The target was a Streptomyces lipoprotein.

Target sequence: MRHATRRAIVTAAAALVLVGCAGTRSGPRPGASAPSAPAAPADTTRQQQDQLLKAAEHRLVVECLDAQGLSLPPASRARAPAPAPAEDPRLQTALFGKDPRELSLTLATGLTVTANSDGCTARARARLYGDQTRWFRAQVTVDNLRAEAHDRMKEDPAHRAALDRWTRCAAPAGGPREGRPDPAVADRCSRESGLADVRARLEPAEMATVRTLHRDQVDTYEEMRSHALRRAAELSAPPTGKKGKDPS

Starting binder sequence: DYAYLFLSNGSVAIIDDDTGEIKITDDIDDFEDEYMSSSKTPPTISYNDVLKALLKYKKDKFF

Computed backbone of the complex, before any changes:
């Protein structure tokens, strides 16, 4: 166990939205007044926004499935004699569509990511975020900026030199290493080679660089996320006026 | 060789380049040194296949 934020991927991805996180304070009321609930603090605006978006997407997917006579599998199932509902072909097709794979993005890391443009998941996201192609490209790009930053780190001469020292440290005496070294050896060699120190210096710098290189996608991501937050709030608002008998 | 796709929910999809098998992890620290030292392959992966894996193995992270 290395760092307090041990799941750096979570911190890295969430940190990518730093540009807008301070300026998007909405009213995070609903979860705060839970007398019987665990007293979990809900004071981070970004975390509350993410929960609103997740709830809105969940609601829209459930509505889309319900219109087809389907439902999501329950979060917990003790055991079922029938086949697992998550693998039901009808549910799979309803959620994910029929494999047209119309959405595509090749990341600077070389990874090509494809997705279907149909199905309840895609329709829910279109209802919240708008243009499917723009959102897919912005979301996948922003979520993977840290991977691009790490690729740029590999090209840095200080990183290459430290990695060479690490490799020599971790190699068994008299021979090349097969597979991954013992974690304790890997950790010791990271300290002794200076690789840990080089990475701690380079990672923030390369993250700043890749955010600048992708400023257009970062800005698109934040813009579309802001629109989705407004639409999500509208979905949770009670309807006004004359829908049936409202005694209010 | 592995491909890595980072997700908005804080998880990472790890795709085995040889078999196409997808694993979902929240603990990238176990793989960080391997990720930084491995040569990349330029695979194509389906985001929908990653979502299917989430639904099967990590339902609470699907959304």
């Amino acid at each position: 166990m290395r760092h307090a934020t041990r799941r750096a991927i979570v911190t890295a991805a969430a940190a990518l939205v730093l540009v807008g996180c301070a300026g998007t304070r909405s009213g995070p009321r609903p979860g705060a007044s839970a007398p019987s609930a665990p007293a979990a603090p809900a004071d981070t605006t970004r975390q509350q926004q993410d929960q609103l978006l997740k709830a809105a997407e969940h609601r829209l997917v459930v509505e889309c499935l319900d219109a087809q006579g389907l439902s999501l599998p329950p979060a917990s199932r003790a055991r079922a004699p029938a086949p697992a509902p998550a693998e039901d072909p009808r549910l799979q097709t309803a959620l994910f569509g029929k494999d047209p794979r119309e959405l595509s993005l090749t990341l600077a890391t070389g990874l090509t990511v494809t997705a279907n443009s149909d199905g309840c998941t895609a329709r829910a996201r279109a209802r919240l975020y708008g243009d499917q192609t723009r959102w897919f490209r912005a979301q996948v790009t922003v979520d993977n900026l840290r991977a691009e930053a790490h690729d740029r780190m590999k090209e840095d001469p200080a990183h290459r030199a430290a990695l060479d020292r690490w490799t020599r440290c971790a190699a068994p005496a008299g021979g090349p290493r097969e597979g991954r070294p013992d974690p304790a050896v890997a950790d010791r060699c990271s300290r002794e080679s200076g690789l840990a120190d080089v990475r701690a210096r380079l990672e923030p710098a390369e993250m700043a660089t890749v955010r600048t290189l992708h400023r257009d996608q970062v800005d698109t991501y934040e813009e579309m996320r802001s629109h989705a937050l407004r639409r999500a709030a509208e979905l949770s608002a009670p309807p006004t006026g004359k829908k049936g008998k409202d005694p209010s | 060789d592995y491909a890595y796709l980072f997700l908005s929910n804080g998880s990472v999809a790890i795709i085995d380049d040889d078999t196409g098998e997808i694993k979902i992890t929240d603990d990238i620290d176990d793989f960080e040194d391997e990720y930084m030292s491995s040569s990349k392959t330029p695979p194509t992966i389906s985001y929908n296949d990653v979502l299917k894996a989430l639904l099967k193995y990590k339902k609470d992270k699907f959304f």

All structures and binding effects were computed, and none was tested by experiment.

The first step mutated binder Lys59 to Tyr, in a loop where the lysine had hydrogen-bonded to the backbone of target Pro74. The predicted effect was neutral, and the starting design remained the parent sequence. The tyrosine bonded to the backbone of target Pro73 and lay against Ala75, while binder Asp60 and Phe63 gained contacts with target Lys54. One loop contact had apparently been exchanged for another of similar value.

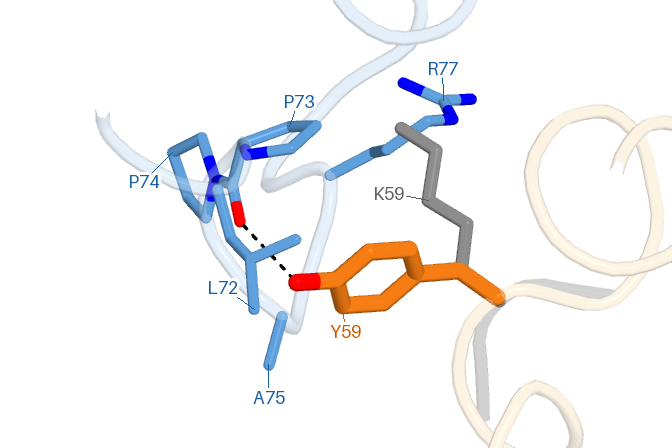
Binder Lys59 to Tyr is shown with the old side chain in gray, the new one in orange, and target residues, including Pro73, Pro74 and Ala75, in blue. Dashes in these pictures mark polar contacts in a single prediction; a bond that most other predictions lack is treated as absent in the text.

Step 2 combined Ser8 to Lys, Thr44 to Tyr and Phe62 to Tyr. The binder's serine had hydrogen-bonded to target Gln139 and Asp143, while the threonine and phenylalanine had touched target Thr112 and Phe96, respectively. The modelled interface deteriorated sharply, and the mutations were dropped. The binder could no longer be placed reliably. A long lysine may have fitted poorly into the serine's short-range polar network, but no mutation was tested alone.

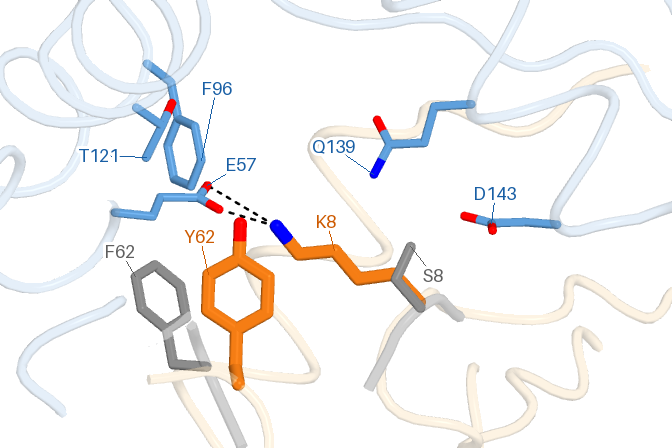
Binder Ser8 to Lys and Phe62 to Tyr are shown with target Phe96, Gln139 and Asp143.

Step 3 changed the binder's terminal Phe63 to Leu. Its ring had rested against Glu57, His58 and Val61 of a target helix and Leu72 of a target loop. A large predicted loss followed, and phenylalanine was kept. No dependable binding arrangement emerged, suggesting that the smaller leucine could not cover this patch as a broad, flat ring did.

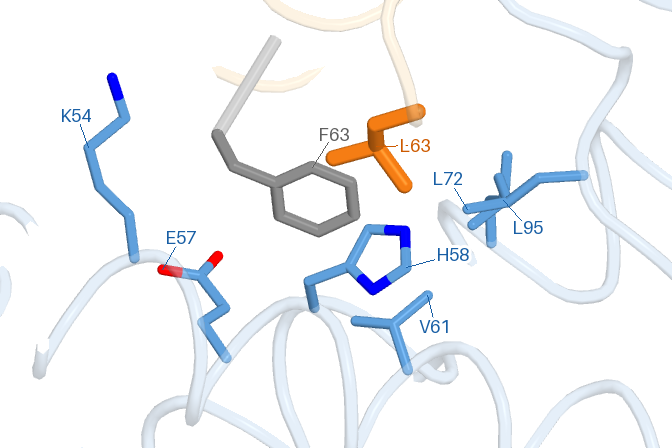
Binder Phe63 to Leu is overlaid on the earlier design's pose, among target Glu57, His58, Val61 and Leu72.

Step 4 introduced Met36 to Leu, Lys52 to Ile and Leu55 to Met. The binder's methionine had contacted target His150, Met153, Lys154, His159 and Arg199; the lysine had met target Gln92 and Phe96, and the leucine target Ala86. The variant was far inferior by the score and was discarded. Its placement was uncertain. Branched leucine may have lacked the reach and flexibility of Met36, although the other mutations could also have been responsible.

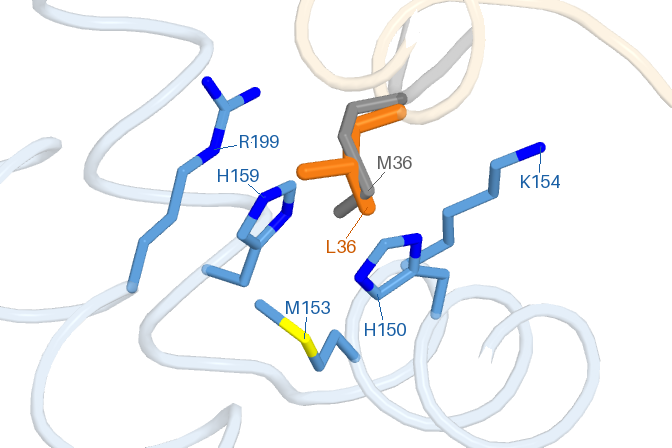
Binder Met36 to Leu is shown with target His150, Met153, Lys154, His159 and Arg199.

Step 5 made the binder mutations Lys40 to Arg, Ile45 to Arg and Ser46 to Asn. The lysine had no consistent partner, and the serine only grazed target Thr114. The isoleucine belonged to a strand paired with a target strand, bonding through its backbone to target Thr112 and Thr114 while its side chain covered Leu111 and Val113. The predicted effect was strongly negative, so the parent sequence stood. No reliable complex was obtained. Placing a charge against the two hydrophobic residues was a plausible cause, though this step could not isolate it.

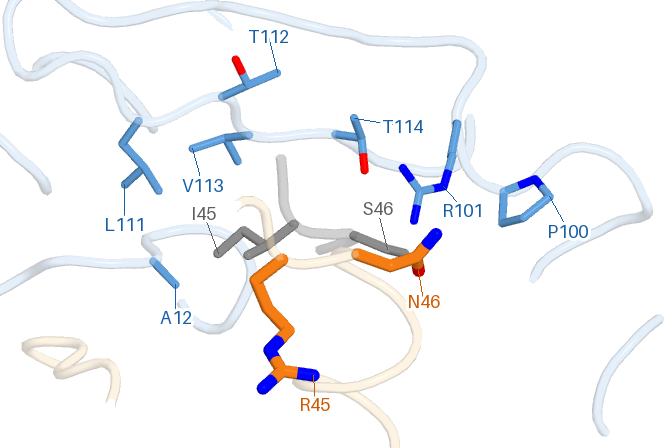
Binder Ile45 to Arg and Ser46 to Asn are shown beside target residues Leu111 through Thr114.

Step 6 mutated only binder Ile45 to Lys, at the same contact with target Leu111 and Val113. The modelled interface deteriorated greatly, and the mutation was rejected. The binder had no well-defined position, possibly because lysine's charged tip was costly to shield from water against a nonpolar surface.

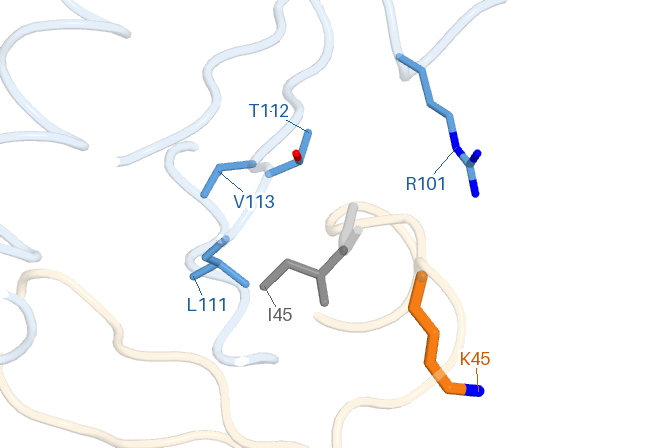
Binder Ile45 to Lys is shown with target Arg101, Leu111, Thr112 and Val113.

Step 7 tested binder Ile45 to Arg alone, again over target Leu111 and Val113. The result was a large predicted loss, leaving the parent sequence unchanged. The binding geometry was unresolved. This mutation was thus sufficient to produce a loss like that of step 5, consistent with a site unsuited to long, charged side chains.

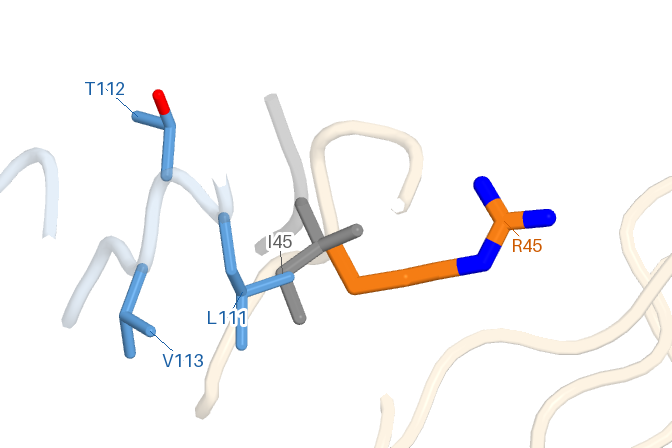
Binder Ile45 to Arg is shown with target Leu111, Thr112 and Val113.

Step 8 changed binder Ile45 to Tyr, replacing the aliphatic partner of target Leu111 and Val113 with an aromatic one. It proved far inferior by the score and was not retained. Again the complex could not be modelled with confidence. Because tyrosine is uncharged, charge alone could not explain the series; the site probably also required a compact shape.

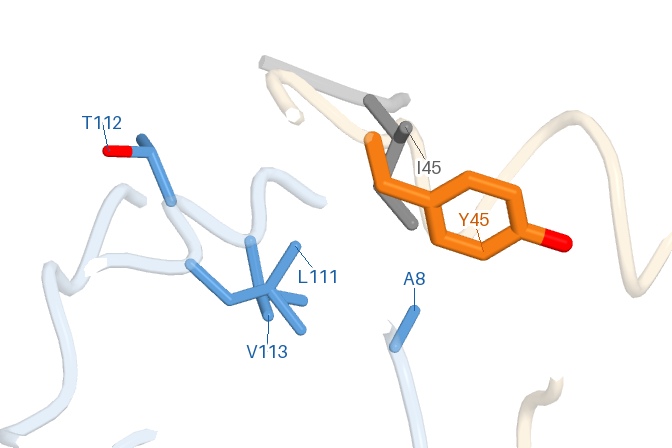
Binder Ile45 to Tyr is shown with target Ala8, Leu111, Thr112 and Val113.

Step 9 combined Asp33 to Tyr, Ile45 to Val and Asn48 to Asp. The aspartate, in the binder's first helix, had formed a salt bridge with target Arg2, and the isoleucine had covered target Leu111 and Val113. The asparagine, in the second helix, had touched target Phe96 and Asn116 and bonded to the latter's backbone. The modelled interface improved, and this variant became the parent sequence.

The binder shifted, and its Met36 lost contact with target Lys154. Binder Tyr33 had no stable partner, while Asp48 preserved the asparagine's contacts. Binder Val45 kept the hydrophobic contacts and strand pairing, although an additional hydrogen bond to target Thr114 was lost. Valine was probably tolerated because, like isoleucine, it is compact, nonpolar and beta-branched, a shape suited to strands. The contacts did not explain the gain, and no single mutation could be credited.

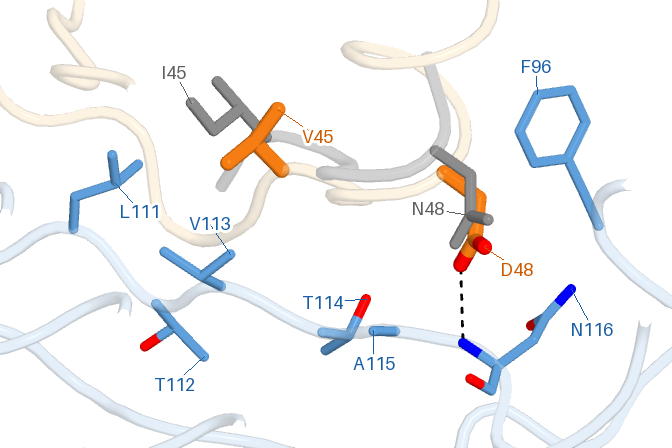
Binder Ile45 to Val and Asn48 to Asp are shown with target Phe96 and Leu111 through Asn116.

Step 10 mutated Lys52 to Arg in the binder's second helix, where lysine had lain against target Gln92 and Phe96. Predicted binding was essentially unchanged, and lysine was kept. Arginine retained both contacts and hydrogen-bonded to the glutamine, but the binder moved and its Tyr47 lost contact with target Val140. These changes may have offset each other.

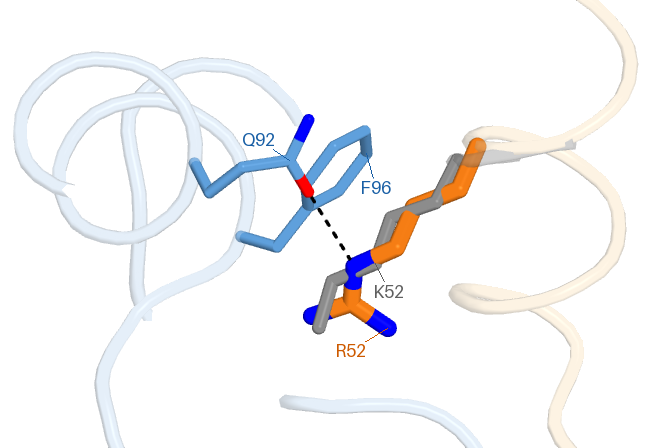
Binder Lys52 to Arg is shown with target Gln92 and Phe96.

Step 11 introduced Leu5 to Ile, Asp30 to Trp and Leu55 to Pro. Binder Leu5 had contacted target Leu111 and Val113, the aspartate had lacked a regular partner, and binder Leu55 had touched target Pro73 and Ala86. The predicted loss was large, and all three were discarded. Isoleucine kept the leucine's partners and tryptophan reached target Arg146, Ala147 and His150, but proline made no lasting contact. As the binder moved, its Val45, Tyr47 and Phe62 lost contact with target Val113, Val140 and Phe96, respectively. Proline, which lacks a backbone hydrogen-bond donor, may have distorted the second helix and outweighed the added contacts.

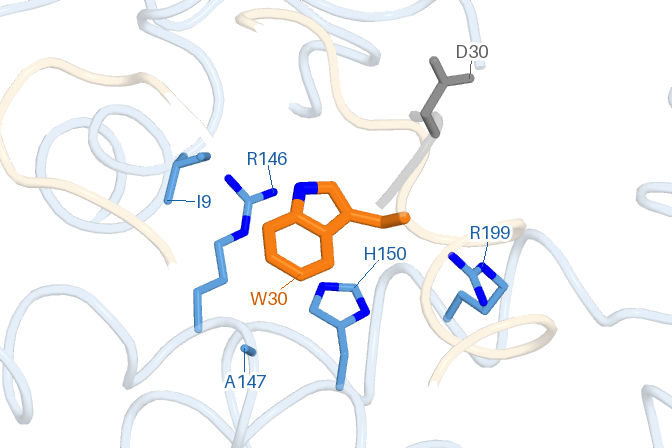
Binder Asp30 to Trp is shown near target Arg146, Ala147 and His150, with the old binder overlaid on the new pose.

Step 12 changed Pro43 to Tyr in the binder's pairing strand, where proline had shared a backbone hydrogen bond with target Thr112. The predicted effect was positive, and the mutation entered the parent sequence. Tyrosine kept that bond, added backbone pairing with target Gly110 and leaned against Leu111. Its backbone NH, absent in proline, probably allowed the pairing to extend. A shift of the binder may also have contributed: its Asp30 backbone and Glu34 side chain engaged target Arg180, and its Tyr33 met target Trp166, although its Tyr47 left target Val140.

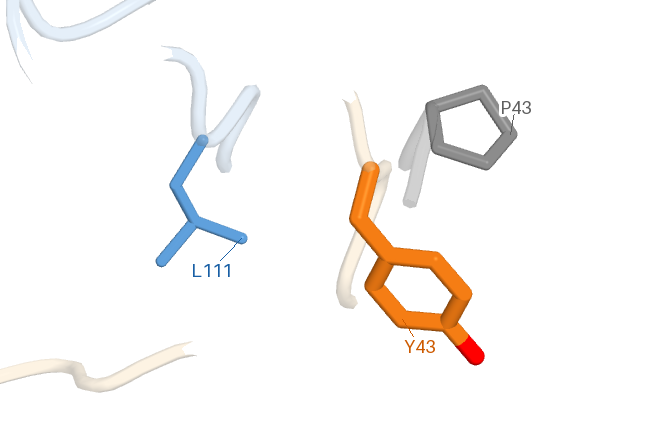
Binder Pro43 to Tyr is shown with target Leu111.

Step 13 combined the binder mutations Asp29 to Lys, Thr41 to Val and Lys52 to Ile. The first two residues had only brushed target Arg7 and Gly110, respectively, while the third had contacted target Gln92 and Phe96. The variant was comparable by the score and was not adopted. The new lysine touched target Val10 and formed a salt bridge with target Asp187, valine remained peripheral, and isoleucine kept the old partners. The binder shifted, and its Leu55 lost target Phe96, which may have cancelled any benefit from the salt bridge.

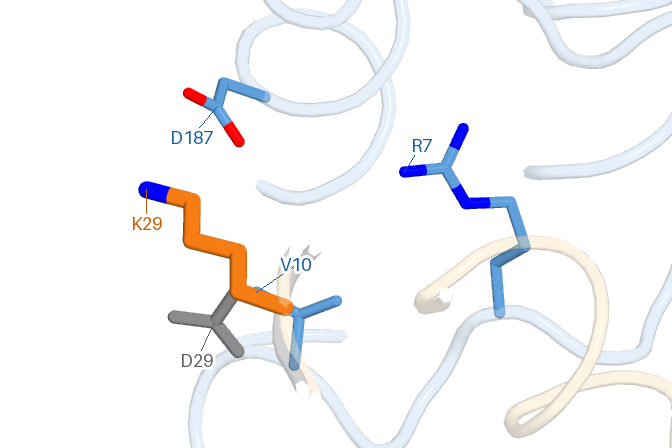
Binder Asp29 to Lys is shown with target Arg7, Val10 and Asp187.

Step 14 introduced Leu7 to Val, Tyr33 to Arg and Lys56 to Gln. The binder's leucine had made marginal contact with target Asp143, the tyrosine had rested on target Trp166, Arg180 and Pro181, and the lysine had formed a salt bridge with target Glu87. The modelled interface deteriorated, and the parent sequence was retained. Valine remained marginal, glutamine lost the salt bridge, and arginine lay against target His150, close to the like-charged Arg199. The repositioned binder also lost the bonds from its Asp30 and Glu34 to target Arg180, though binder Glu32 gained a salt bridge there. Repulsion and lost contacts could both have contributed.

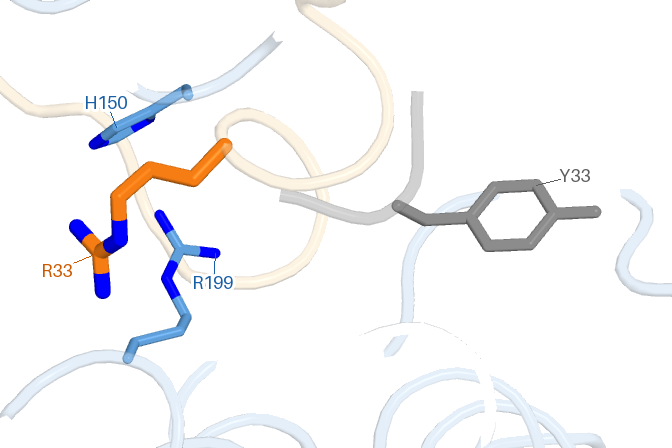
Binder Tyr33 to Arg is shown with target His150 and Arg199, with the old binder superimposed on the new pose.

Step 15 mutated binder Glu34 to Asp, at the salt bridge with target Arg180. There was no clear predicted gain or loss, and glutamate stayed. The shorter aspartate made no persistent contact, and binder Leu55 lost target Phe96. The salt bridge therefore appeared to contribute little, as is common for ion pairs exposed to water.

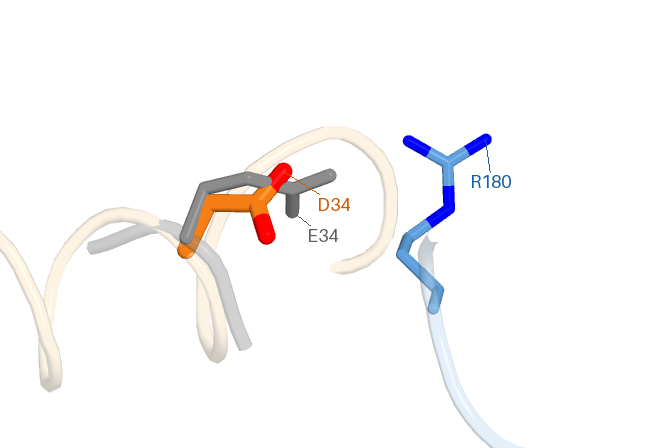
Binder Glu34 to Asp is shown with target Arg180.

Step 16 combined Leu5 to Ile, Glu32 to His and Glu34 to Pro. Binder Leu5 had covered target Leu111 and Val113, binder Glu32 had skimmed target Ser190, and binder Glu34 had paired with target Arg180. The predicted effect was strongly negative, and the variant was rejected. On the target, isoleucine retained only Leu111, histidine met Arg180, and proline touched Leu163 and Trp166. The binder shifted, its Tyr33 losing target Trp166 and Pro181 and its Asp30 losing target Arg180. Since the salt bridge had seemed dispensable, disruption of the first helix by proline was a likelier cause. However, Leu5 to Ile accompanied both proline mutations and could not be excluded.

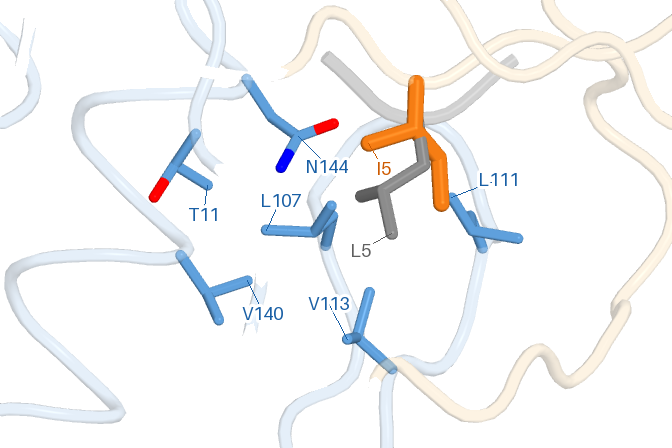
Binder Leu5 to Ile is shown with target Leu107, Leu111, Val113 and Val140.

The best design came from step 12 and carried Asp33 to Tyr, Pro43 to Tyr, Ile45 to Val and Asn48 to Asp. It was superior to the starting design by the score, and its interface was modelled with confidence.

Final binder sequence: DYAYLFLSNGSVAIIDDDTGEIKITDDIDDFEYEYMSSSKTPYTVSYDDVLKALLKYKKDKFF

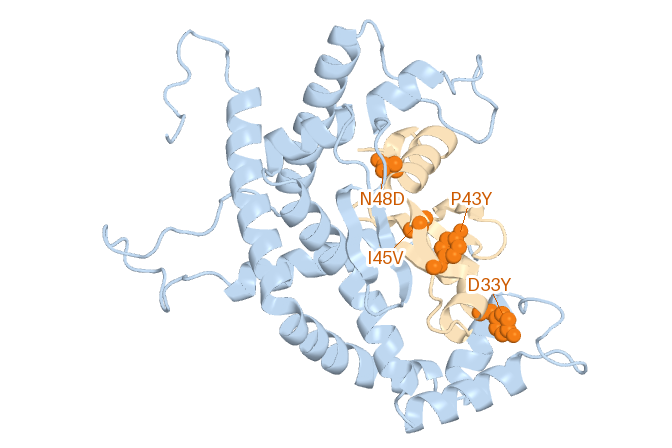
The whole final complex is shown with the target in pale blue, the binder in pale orange, and the side chains that differ from the start as orange spheres.

Overall, the predictions favored a binder strand paired with the target backbone from Gly110 to Thr114. Binder position 45 needed a compact, branched hydrophobic residue, isoleucine or valine, which joined binder Leu5 over target Leu111 and Val113. At binder position 43, tyrosine was preferred to proline, probably in part for its backbone NH, and at position 63 phenylalanine was strongly preferred to leucine. The best model also placed binder Ser8 at target Gln139 and Asp143, binder Tyr33 and Met36 against target Trp166, and the second helix against target Phe96, although their separate contributions were not established.

The predictions argued against charged or bulky residues at binder position 45 and, less conclusively, against proline in either helix or a positive charge near target Arg199. Variants that added or removed peripheral hydrogen bonds and salt bridges often left predicted binding about the same.